# Reshaping a minibinder against a postulated sigma factor decoy

Our target is a postulated decoy of host sigma70 or sigmaS: MSRRQNMERWSGVVTSSIKPVATVVKEVVEETPVKTQTIVSLSDEELEHRRRANQIEFDLRIARSYNSKNDDARSRNLQFALTLSDWTSLMSQPTCLYSGKVFSSRGDSPNSRTMERINPMLGYTPENTIAVTKAANSEKSSLDAFMKGSVILPEVKLKLLRKAAYQIEKQLKIKG

We start from this 64-residue minibinder: MKKFTEEEVQEVWQELMSYLGAYAAVRNSKGNPEMHKRYKKQFREQKKEFEKSMEKVDKYFSKQ

Backbone model:
Amino acid sequence: MSRRQNMERWSGVVTSSIKPVATVVKEVVEETPVKTQTIVSLSDEELEHRRRANQIEFDLRIARSYNSKNDDARSRNLQFALTLSDWTSLMSQPTCLYSGKVFSSRGDSPNSRTMERINPMLGYTPENTIAVTKAANSEKSSLDAFMKGSVILPEVKLKLLRKAAYQIEKQLKIKG
Amino acid sequence: MKKFTEEEVQEVWQELMSYLGAYAAVRNSKGNPEMHKRYKKQFREQKKEFEKSMEKVDKYFSKQ
Repeated sequence: MSRRQNMERWSGVVTSSIKPVATVVKEVVEETPVKTQTIVSLSDEELEHRRRANQIEFDLRIARSYNSKNDDARSRNLQFALTLSDWTSLMSQPTCLYSGKVFSSRGDSPNSRTMERINPMLGYTPENTIAVTKAANSEKSSLDAFMKGSVILPEVKLKLLRKAAYQIEKQLKIKG
Repeated sequence: MKKFTEEEVQEVWQELMSYLGAYAAVRNSKGNPEMHKRYKKQFREQKKEFEKSMEKVDKYFSKQ
């Protein structure tokens, strides 16, 4: 029951405003329903008010998280070189870069959104920041630890990376 | 004369991950033309850095 209620409230707000802001600012709820319906239909004016309210809520959430992360980075002496536009793009990402899973609206879920520094030795820059799930971030951190120090010789790890890089480029068709 | 240390292996790993991240940023920004253009530019720069790293790796193994 409480899980279903949370999903409904979160889905109603997030779904309406989760679309990429730059491309679908006016995700227009189609037109009013057909005239013969007895269920409540929203007028164009009511639909616009709801759209605006949802947009304001989304903007406030983005602004709060942006300020919070900026403050956190400063307290840790990490570079923070993201504009609000950069942050909005990250917050609008529908799926995790590493796992492809849809982000959960619940803050304590393994599929919750987090902003990851790809190279943890660098700060929050546009090229070093991506949106990933909490679970995928944890698995990537385990790979970072493996590369940093293991019983596996550096040369063997380097051979593995060389082969992985070749296969990745081949599969992604990134090579010019 | 340069041998790869543990730190340098980590750097190669991070360059690979940064390269993939830059690619994904391009893919995920198709709905935002301004950001898409910017990320495509950043991806080209990141590709150059990745290629430099892999050239060093390839050269190291060619001496074997």

The site features a target helix offering nonpolar Leu158, Leu161, Ala165 and Ile168 beside charged Arg162 and Glu169. The binder's two helices meet this surface and extend toward target Asp86. All the structures and binding effects we will discuss are computed, not measured. Each step modifies the best design so far, which we call the parent.

## Step 1

We begin with Tyr39→Phe and Tyr60→Leu. Tyr39 grazes target Asp86, and Tyr60 rests on target Glu155. With these changes, binding is predicted to stay about the same, so we keep the parent. Neither replacement holds a contact, but the binder shifts and its Phe4 reaches target Glu155, perhaps compensating.

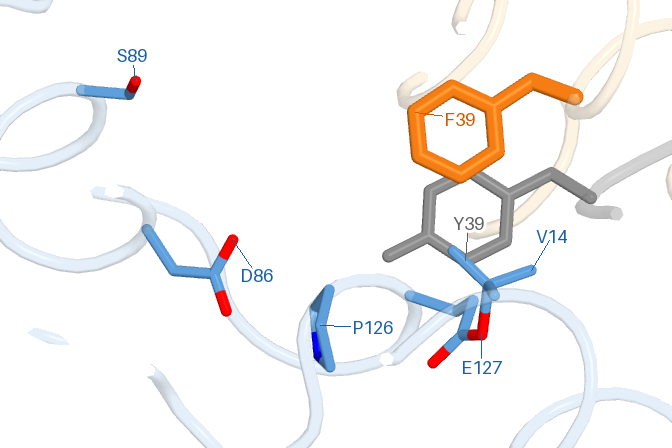
Tyr39→Phe near target Asp86 and Pro126, with the old side chain gray, the new orange and target residues blue. Only one of the repeated predictions is pictured each time, with dashes for its possible hydrogen bonds; the text goes by what most predictions agree on, which may be fewer bonds.

## Step 2

Next come Leu16→Asn, Ala24→Ile and Phe43→Asp, at positions touching target Ile168, Leu97 and Ile174, respectively. The predicted effect is much weaker binding. No reliable complex emerges, so we can only suspect polar groups on greasy surfaces, or crowding by isoleucine.

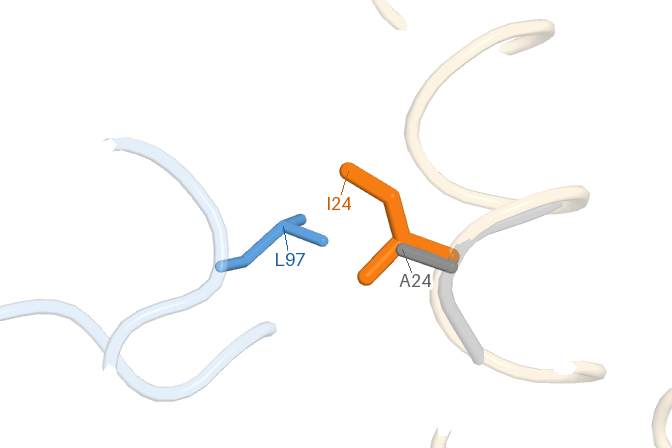
Ala24→Ile, overlaid on the parent's pose, beside target Leu97.

## Step 3

We try Arg27→Val, Arg38→Met and Val57→Ala. Arg27 skims target Leu97, Arg38 pairs with target Asp86, and Val57 meets target Leu158 and Arg162. Modelled binding drops sharply, and the binder's placement becomes uncertain. Losing a salt bridge and nonpolar bulk together may be responsible.

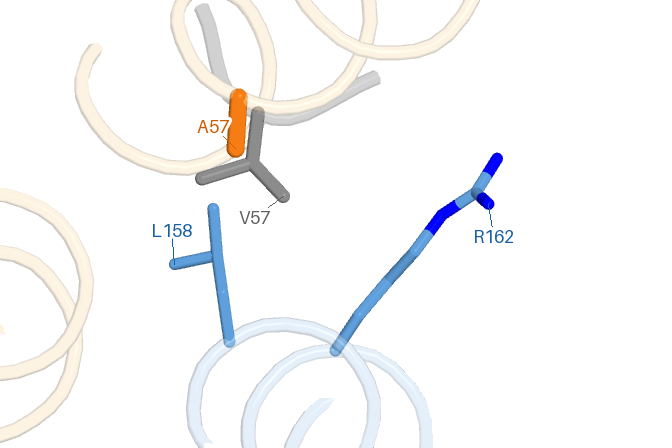
Val57→Ala, overlaid on the parent's pose, near target Leu158 and Arg162.

## Step 4

Now take Val12→Tyr and Val57→Gln, where both valines touch target Leu158. The short version: worse predicted binding. Tyrosine keeps the old contacts, while glutamine hydrogen-bonds to target Arg162 but leaves that leucine. Compact nonpolar side chains may fit better here.

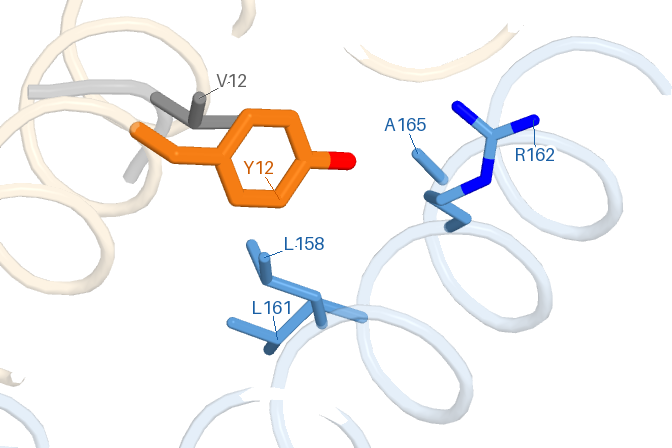
Val12→Tyr beside target Leu158 and Leu161.

## Step 5

Consider Gln42→Ala, Phe50→Tyr and Lys56→Tyr. Only Phe50 has steady partners, target Ala165 and Glu169. This variant is expected to bind about as well as the parent, which stays. Tyr50 hydrogen-bonds to that glutamate, but the binder shifts and loses hydrogen bonds to target Asp144, possibly an even trade.

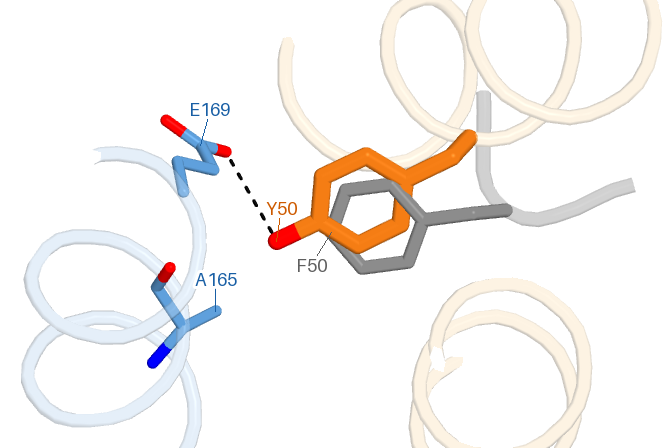
Phe50→Tyr beside target Ala165 and Glu169.

## Step 6

What about Val9→Trp and Phe61→Tyr? Both original residues lie against target Leu158, with Val9 also meeting target Pro154. If we introduce these changes, binding is expected to weaken greatly. There is no trustworthy arrangement to inspect, although tryptophan could be too large for the valine's space.

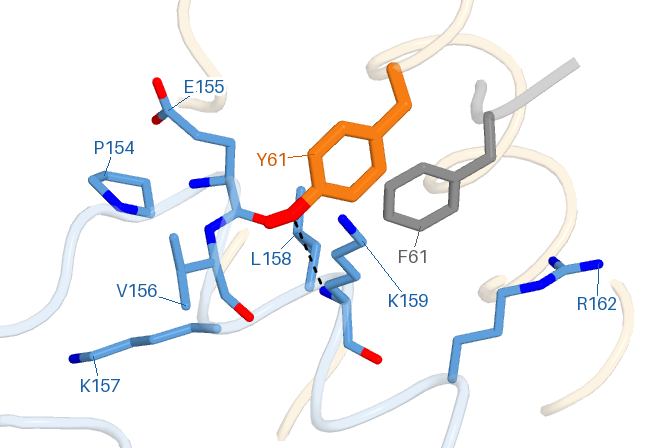
Phe61→Tyr near target Glu155, Leu158, Lys159 and Arg162.

## Step 7

Here we make Tyr23→Lys, Arg38→Tyr and Tyr60→Phe. Their old partners include target Leu172, Asp86 and Glu155, respectively. The computed effect is weaker binding. The binder moves, and all three replacements make only glancing contact. Lost packing and the missing salt bridge may both contribute.

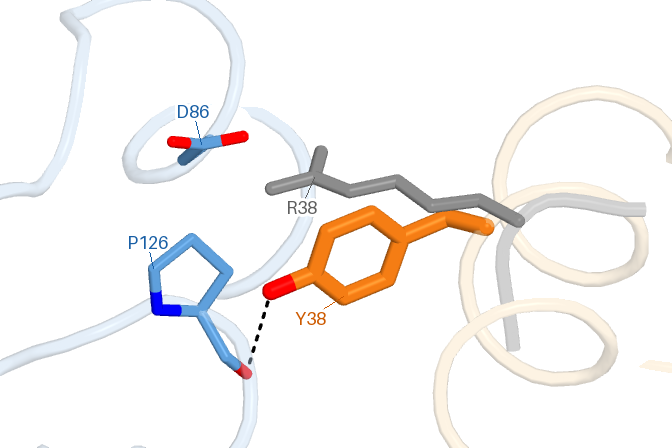
Arg38→Tyr near target Asp86 and Pro126, with the parent overlaid on the new pose.

## Step 8

We try Trp13→Tyr and Met35→Asn. Trp13 sits against target Leu143, Met147 and Leu161 and hydrogen-bonds to target Asp144, while Met35 touches target Asp86. Binding rises in the model, and this becomes the parent.

Tyr13 keeps those interactions and also packs against the aspartate, whereas Asn35 has no lasting partner. A ring tipped with a hydroxyl plausibly suits this mixed patch, but removing methionine from beside a charge could also help.

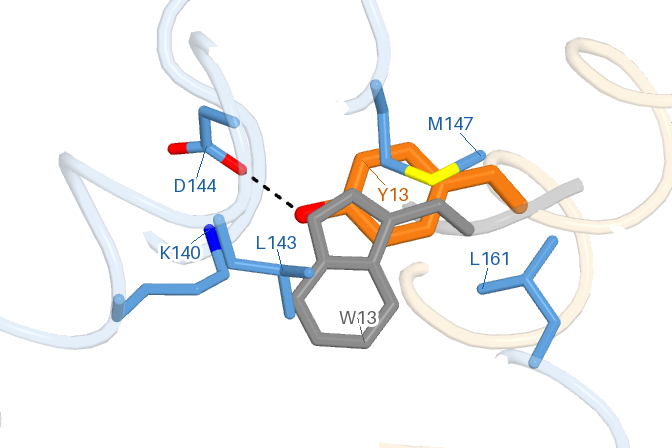
Trp13→Tyr among target Leu143, Asp144, Met147 and Leu161.

## Step 9

Next are Asp58→Leu and Tyr60→Lys. Asp58 forms a salt bridge with target Arg162, and Tyr60 hydrogen-bonds to target Glu155. In short, binding is expected to be worse. Leucine touches the arginine but cannot balance its charge, and lysine finds no steady partner, so the lost polar interactions may matter.

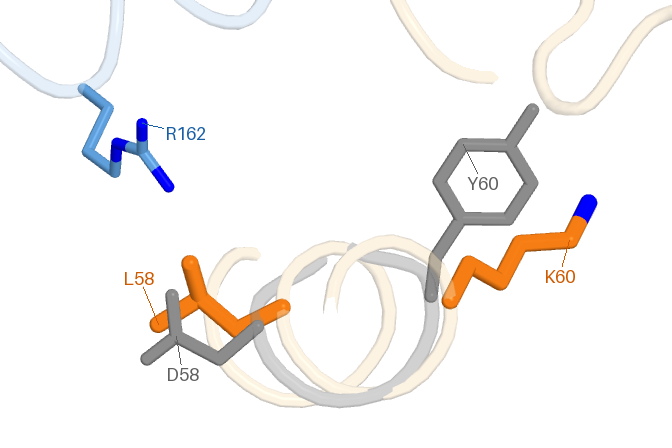
Asp58→Leu and Tyr60→Lys with target Arg162, the parent overlaid on the new pose.

## Step 10

Leu20→Glu and Phe43→Tyr alter residues resting on target Ile168 and Ile174, respectively. The variant is predicted to bind less avidly than the parent. Both replacements merely brush the target, and charged glutamate is probably a poor neighbor for isoleucine.

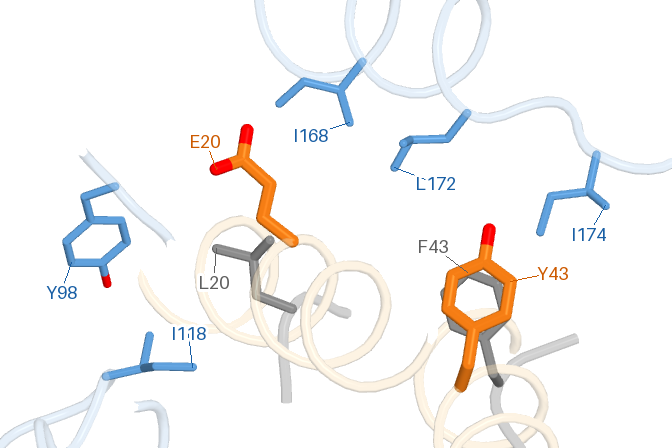
Leu20→Glu and Phe43→Tyr near target Ile168, Leu172 and Ile174.

## Step 11

Now we pair Tyr13→Val with Glu51→His. Tyr13 occupies the patch around target Met147, and Glu51 lies near the like charge of target Glu169. With both introduced, binding is predicted to weaken greatly. No dependable pose emerges, so contacts cannot tell us which change is responsible.

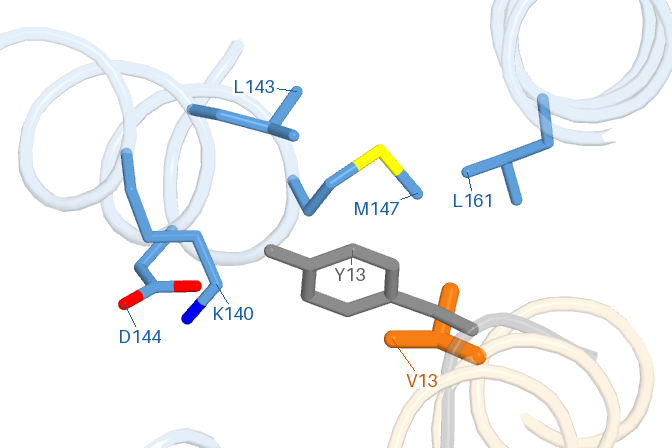
Tyr13→Val, overlaid on the parent's pose, near target Asp144 and Met147.

## Step 12

Take Gln10→Glu, Gln14→Ile and Tyr23→Arg. Gln10 grazes target Lys148, Gln14 hydrogen-bonds to target Asn119, and Tyr23 lies on target Leu97, Leu172 and Ile174. The predicted effect is stronger binding, and we carry all three forward.

Glu10 now settles against the lysine and Ile14 against the asparagine, while Arg23 holds no steady contact. Charge attraction at position 10 may help, though we cannot separate the contributions.

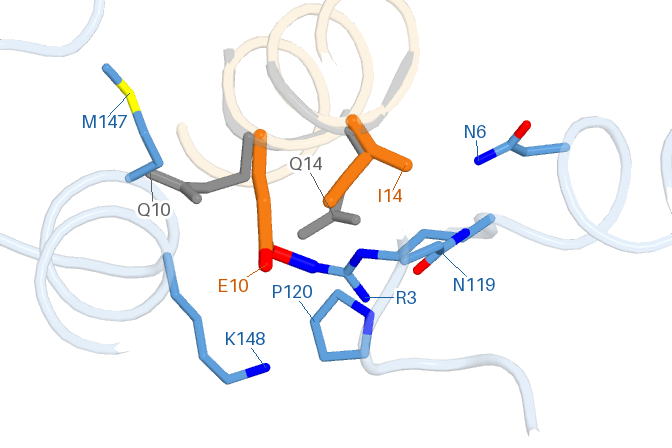
Gln14→Ile and Gln10→Glu near target Asn119 and Lys148, with the parent overlaid on the new pose.

## Step 13

We try Phe4→Tyr and Phe50→Tyr, whose original rings touch target Leu158 and Ala165, respectively. Modelled binding rises, giving us a new parent. Both contacts survive, and Tyr50 adds a hydrogen bond to target Glu169. That bond came without a net gain in step 5, so its context, or Tyr4, probably matters.

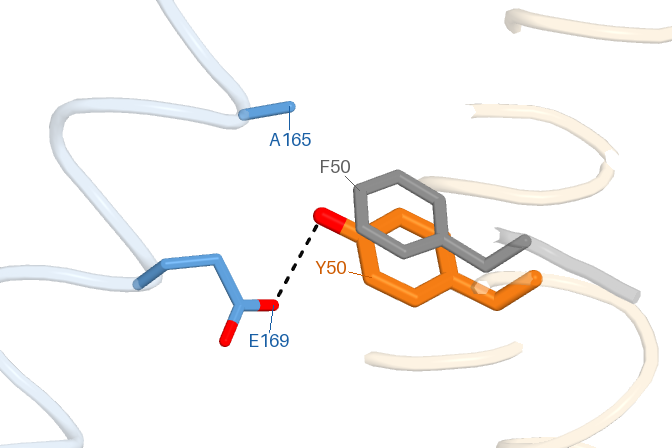
Phe50→Tyr with target Ala165 and Glu169.

## Step 14

Val12→Met and Val57→Asp return us to the valines against target Leu158. The short version: far worse predicted binding. The binder cannot be placed with confidence. As in step 4, extra bulk at position 12 or polarity at 57 may disrupt the fit.

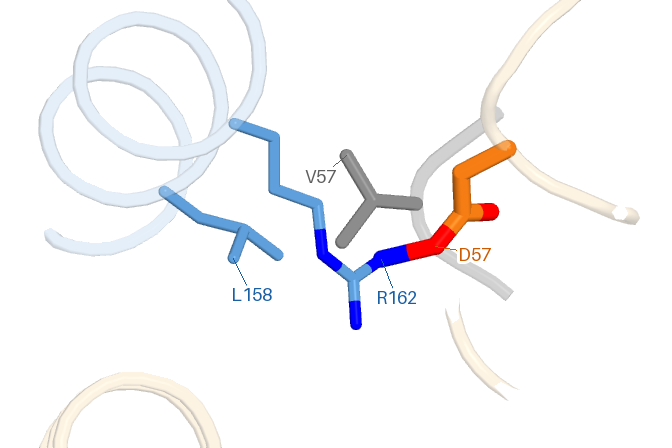
Val57→Asp near target Leu158 and Arg162.

## Step 15

Consider Glu6→Gln and Arg38→Ala. The original residues form salt bridges with target Lys157 and Asp86, respectively. This variant is predicted to bind less tightly than the parent. Gln6 hydrogen-bonds to the lysine and the backbone of target Met147, but both salt bridges disappear, a plausible cost.

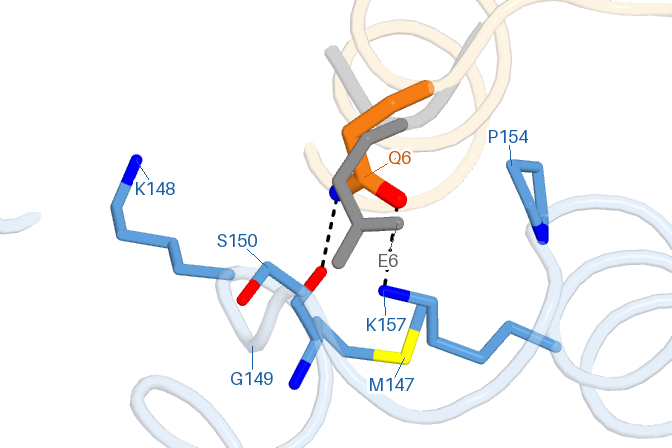
Glu6→Gln near target Met147 and Lys157.

## Step 16

This time Glu6→Gln comes with Asn35→Arg. Glu6 pairs with target Lys157, and Asn35 now hydrogen-bonds to target Ser85. If we make both changes, binding is expected to weaken. Arg35 gains a salt bridge to target Asp86, while Gln6 again offers only hydrogen bonds. The shared change is suspect, although never tested alone.

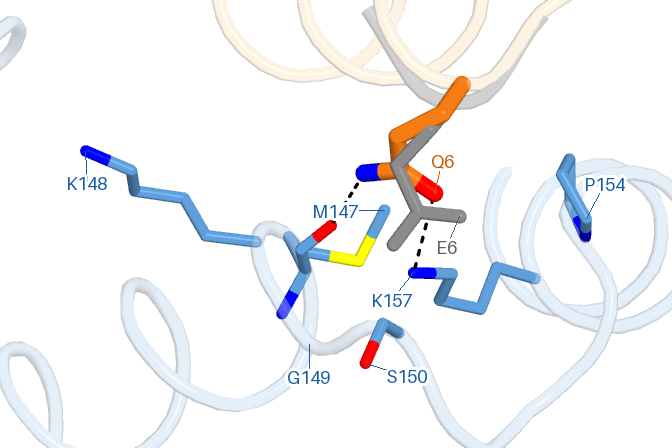
Glu6→Gln beside target Met147, Ser150 and Lys157.

## Step 17

Next come Tyr13→Ser and Gln46→Phe. Tyr13 covers the patch around target Asp144, while Gln46 has no regular partner. Computed binding is neither stronger nor weaker, so the parent stays. Serine still touches target Met147 and Leu161, and Phe46 reaches target Ile118, Asn119 and Leu122, perhaps making up for the lost ring.

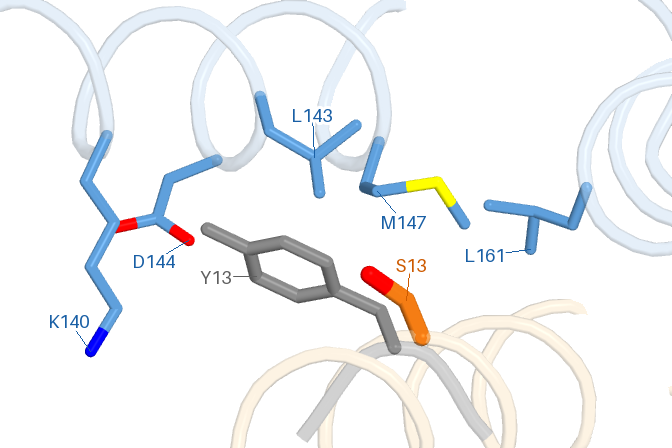
Tyr13→Ser near target Asp144, Met147 and Leu161.

## Step 18

We try Arg27→Phe and Asn32→Ser. Arg27 skims target Leu97, and Asn32, in the binder's loop, hydrogen-bonds to target Ser85. Binding drops, according to the model. Neither replacement keeps a contact, and serine may be too short to preserve the bond.

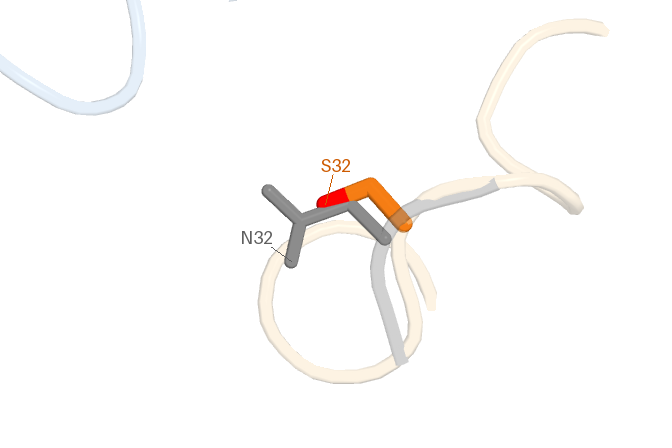
Asn32→Ser, with the parent overlaid on the new pose and no target residue close enough to draw.

## Step 19

Now take Tyr4→Pro, Tyr13→Gly and Asn28→Gly. Their old partners include target Leu158, Asp144 and Gln93, respectively. In short, predicted binding changes little, and we keep the parent. Pro4 touches target Glu155 and Leu158, while the glycines hardly engage. The binder shifts, bringing its Ile14 onto target Pro120 and Met121, which may compensate.

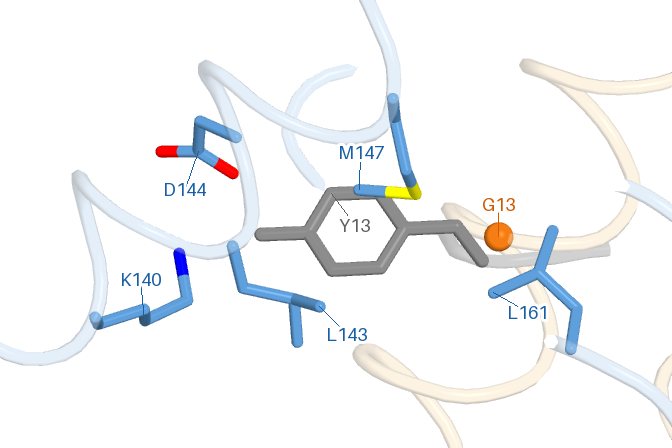
Tyr13→Gly near target Leu143, Asp144, Met147 and Leu161.

## What this target wants

The best design comes from step 13 and is predicted to bind far better than our starting point: MKKYTEEEVEEVYIELMSYLGARAAVRNSKGNPENHKRYKKQFREQKKEYEKSMEKVDKYFSKQ

It carries Phe4→Tyr, Gln10→Glu, Trp13→Tyr, Gln14→Ile, Tyr23→Arg, Met35→Asn and Phe50→Tyr.

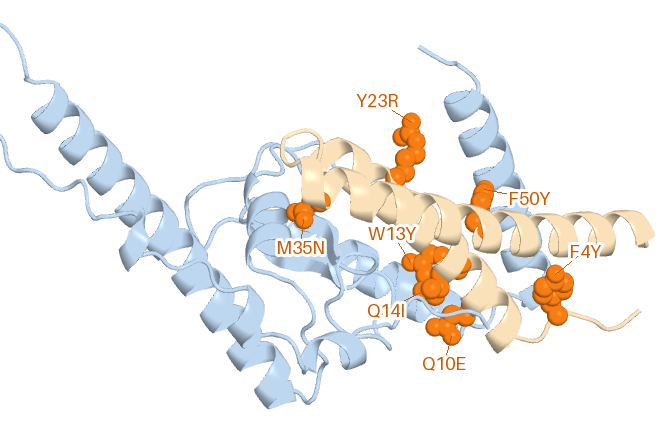
The final complex, with the target pale blue, the binder pale orange and the changed side chains as orange spheres.

The predictions favor a nonpolar core: compact valines at binder positions 9, 12 and 57, together with Phe61, around target Leu158, and leucines at 16 and 20 against target Ile168. Variants that add bulk or polarity there fare worse, although these changes always come in groups.

Around that core, the predictions favor complementary charges, with binder Glu6, Glu10, Arg38 and Asp58 facing target Lys157, Lys148, Asp86 and Arg162, respectively. Binder Tyr13, Asn32 and Tyr50 supply hydrogen bonds to target Asp144, Ser85 and Glu169. Tyrosine suits position 13, yet serine or glycine appears tolerable when new packing forms elsewhere. Overall, the predictions favor keeping the core snug and greasy, and avoiding the loss of its polar surroundings unless other contacts take their place.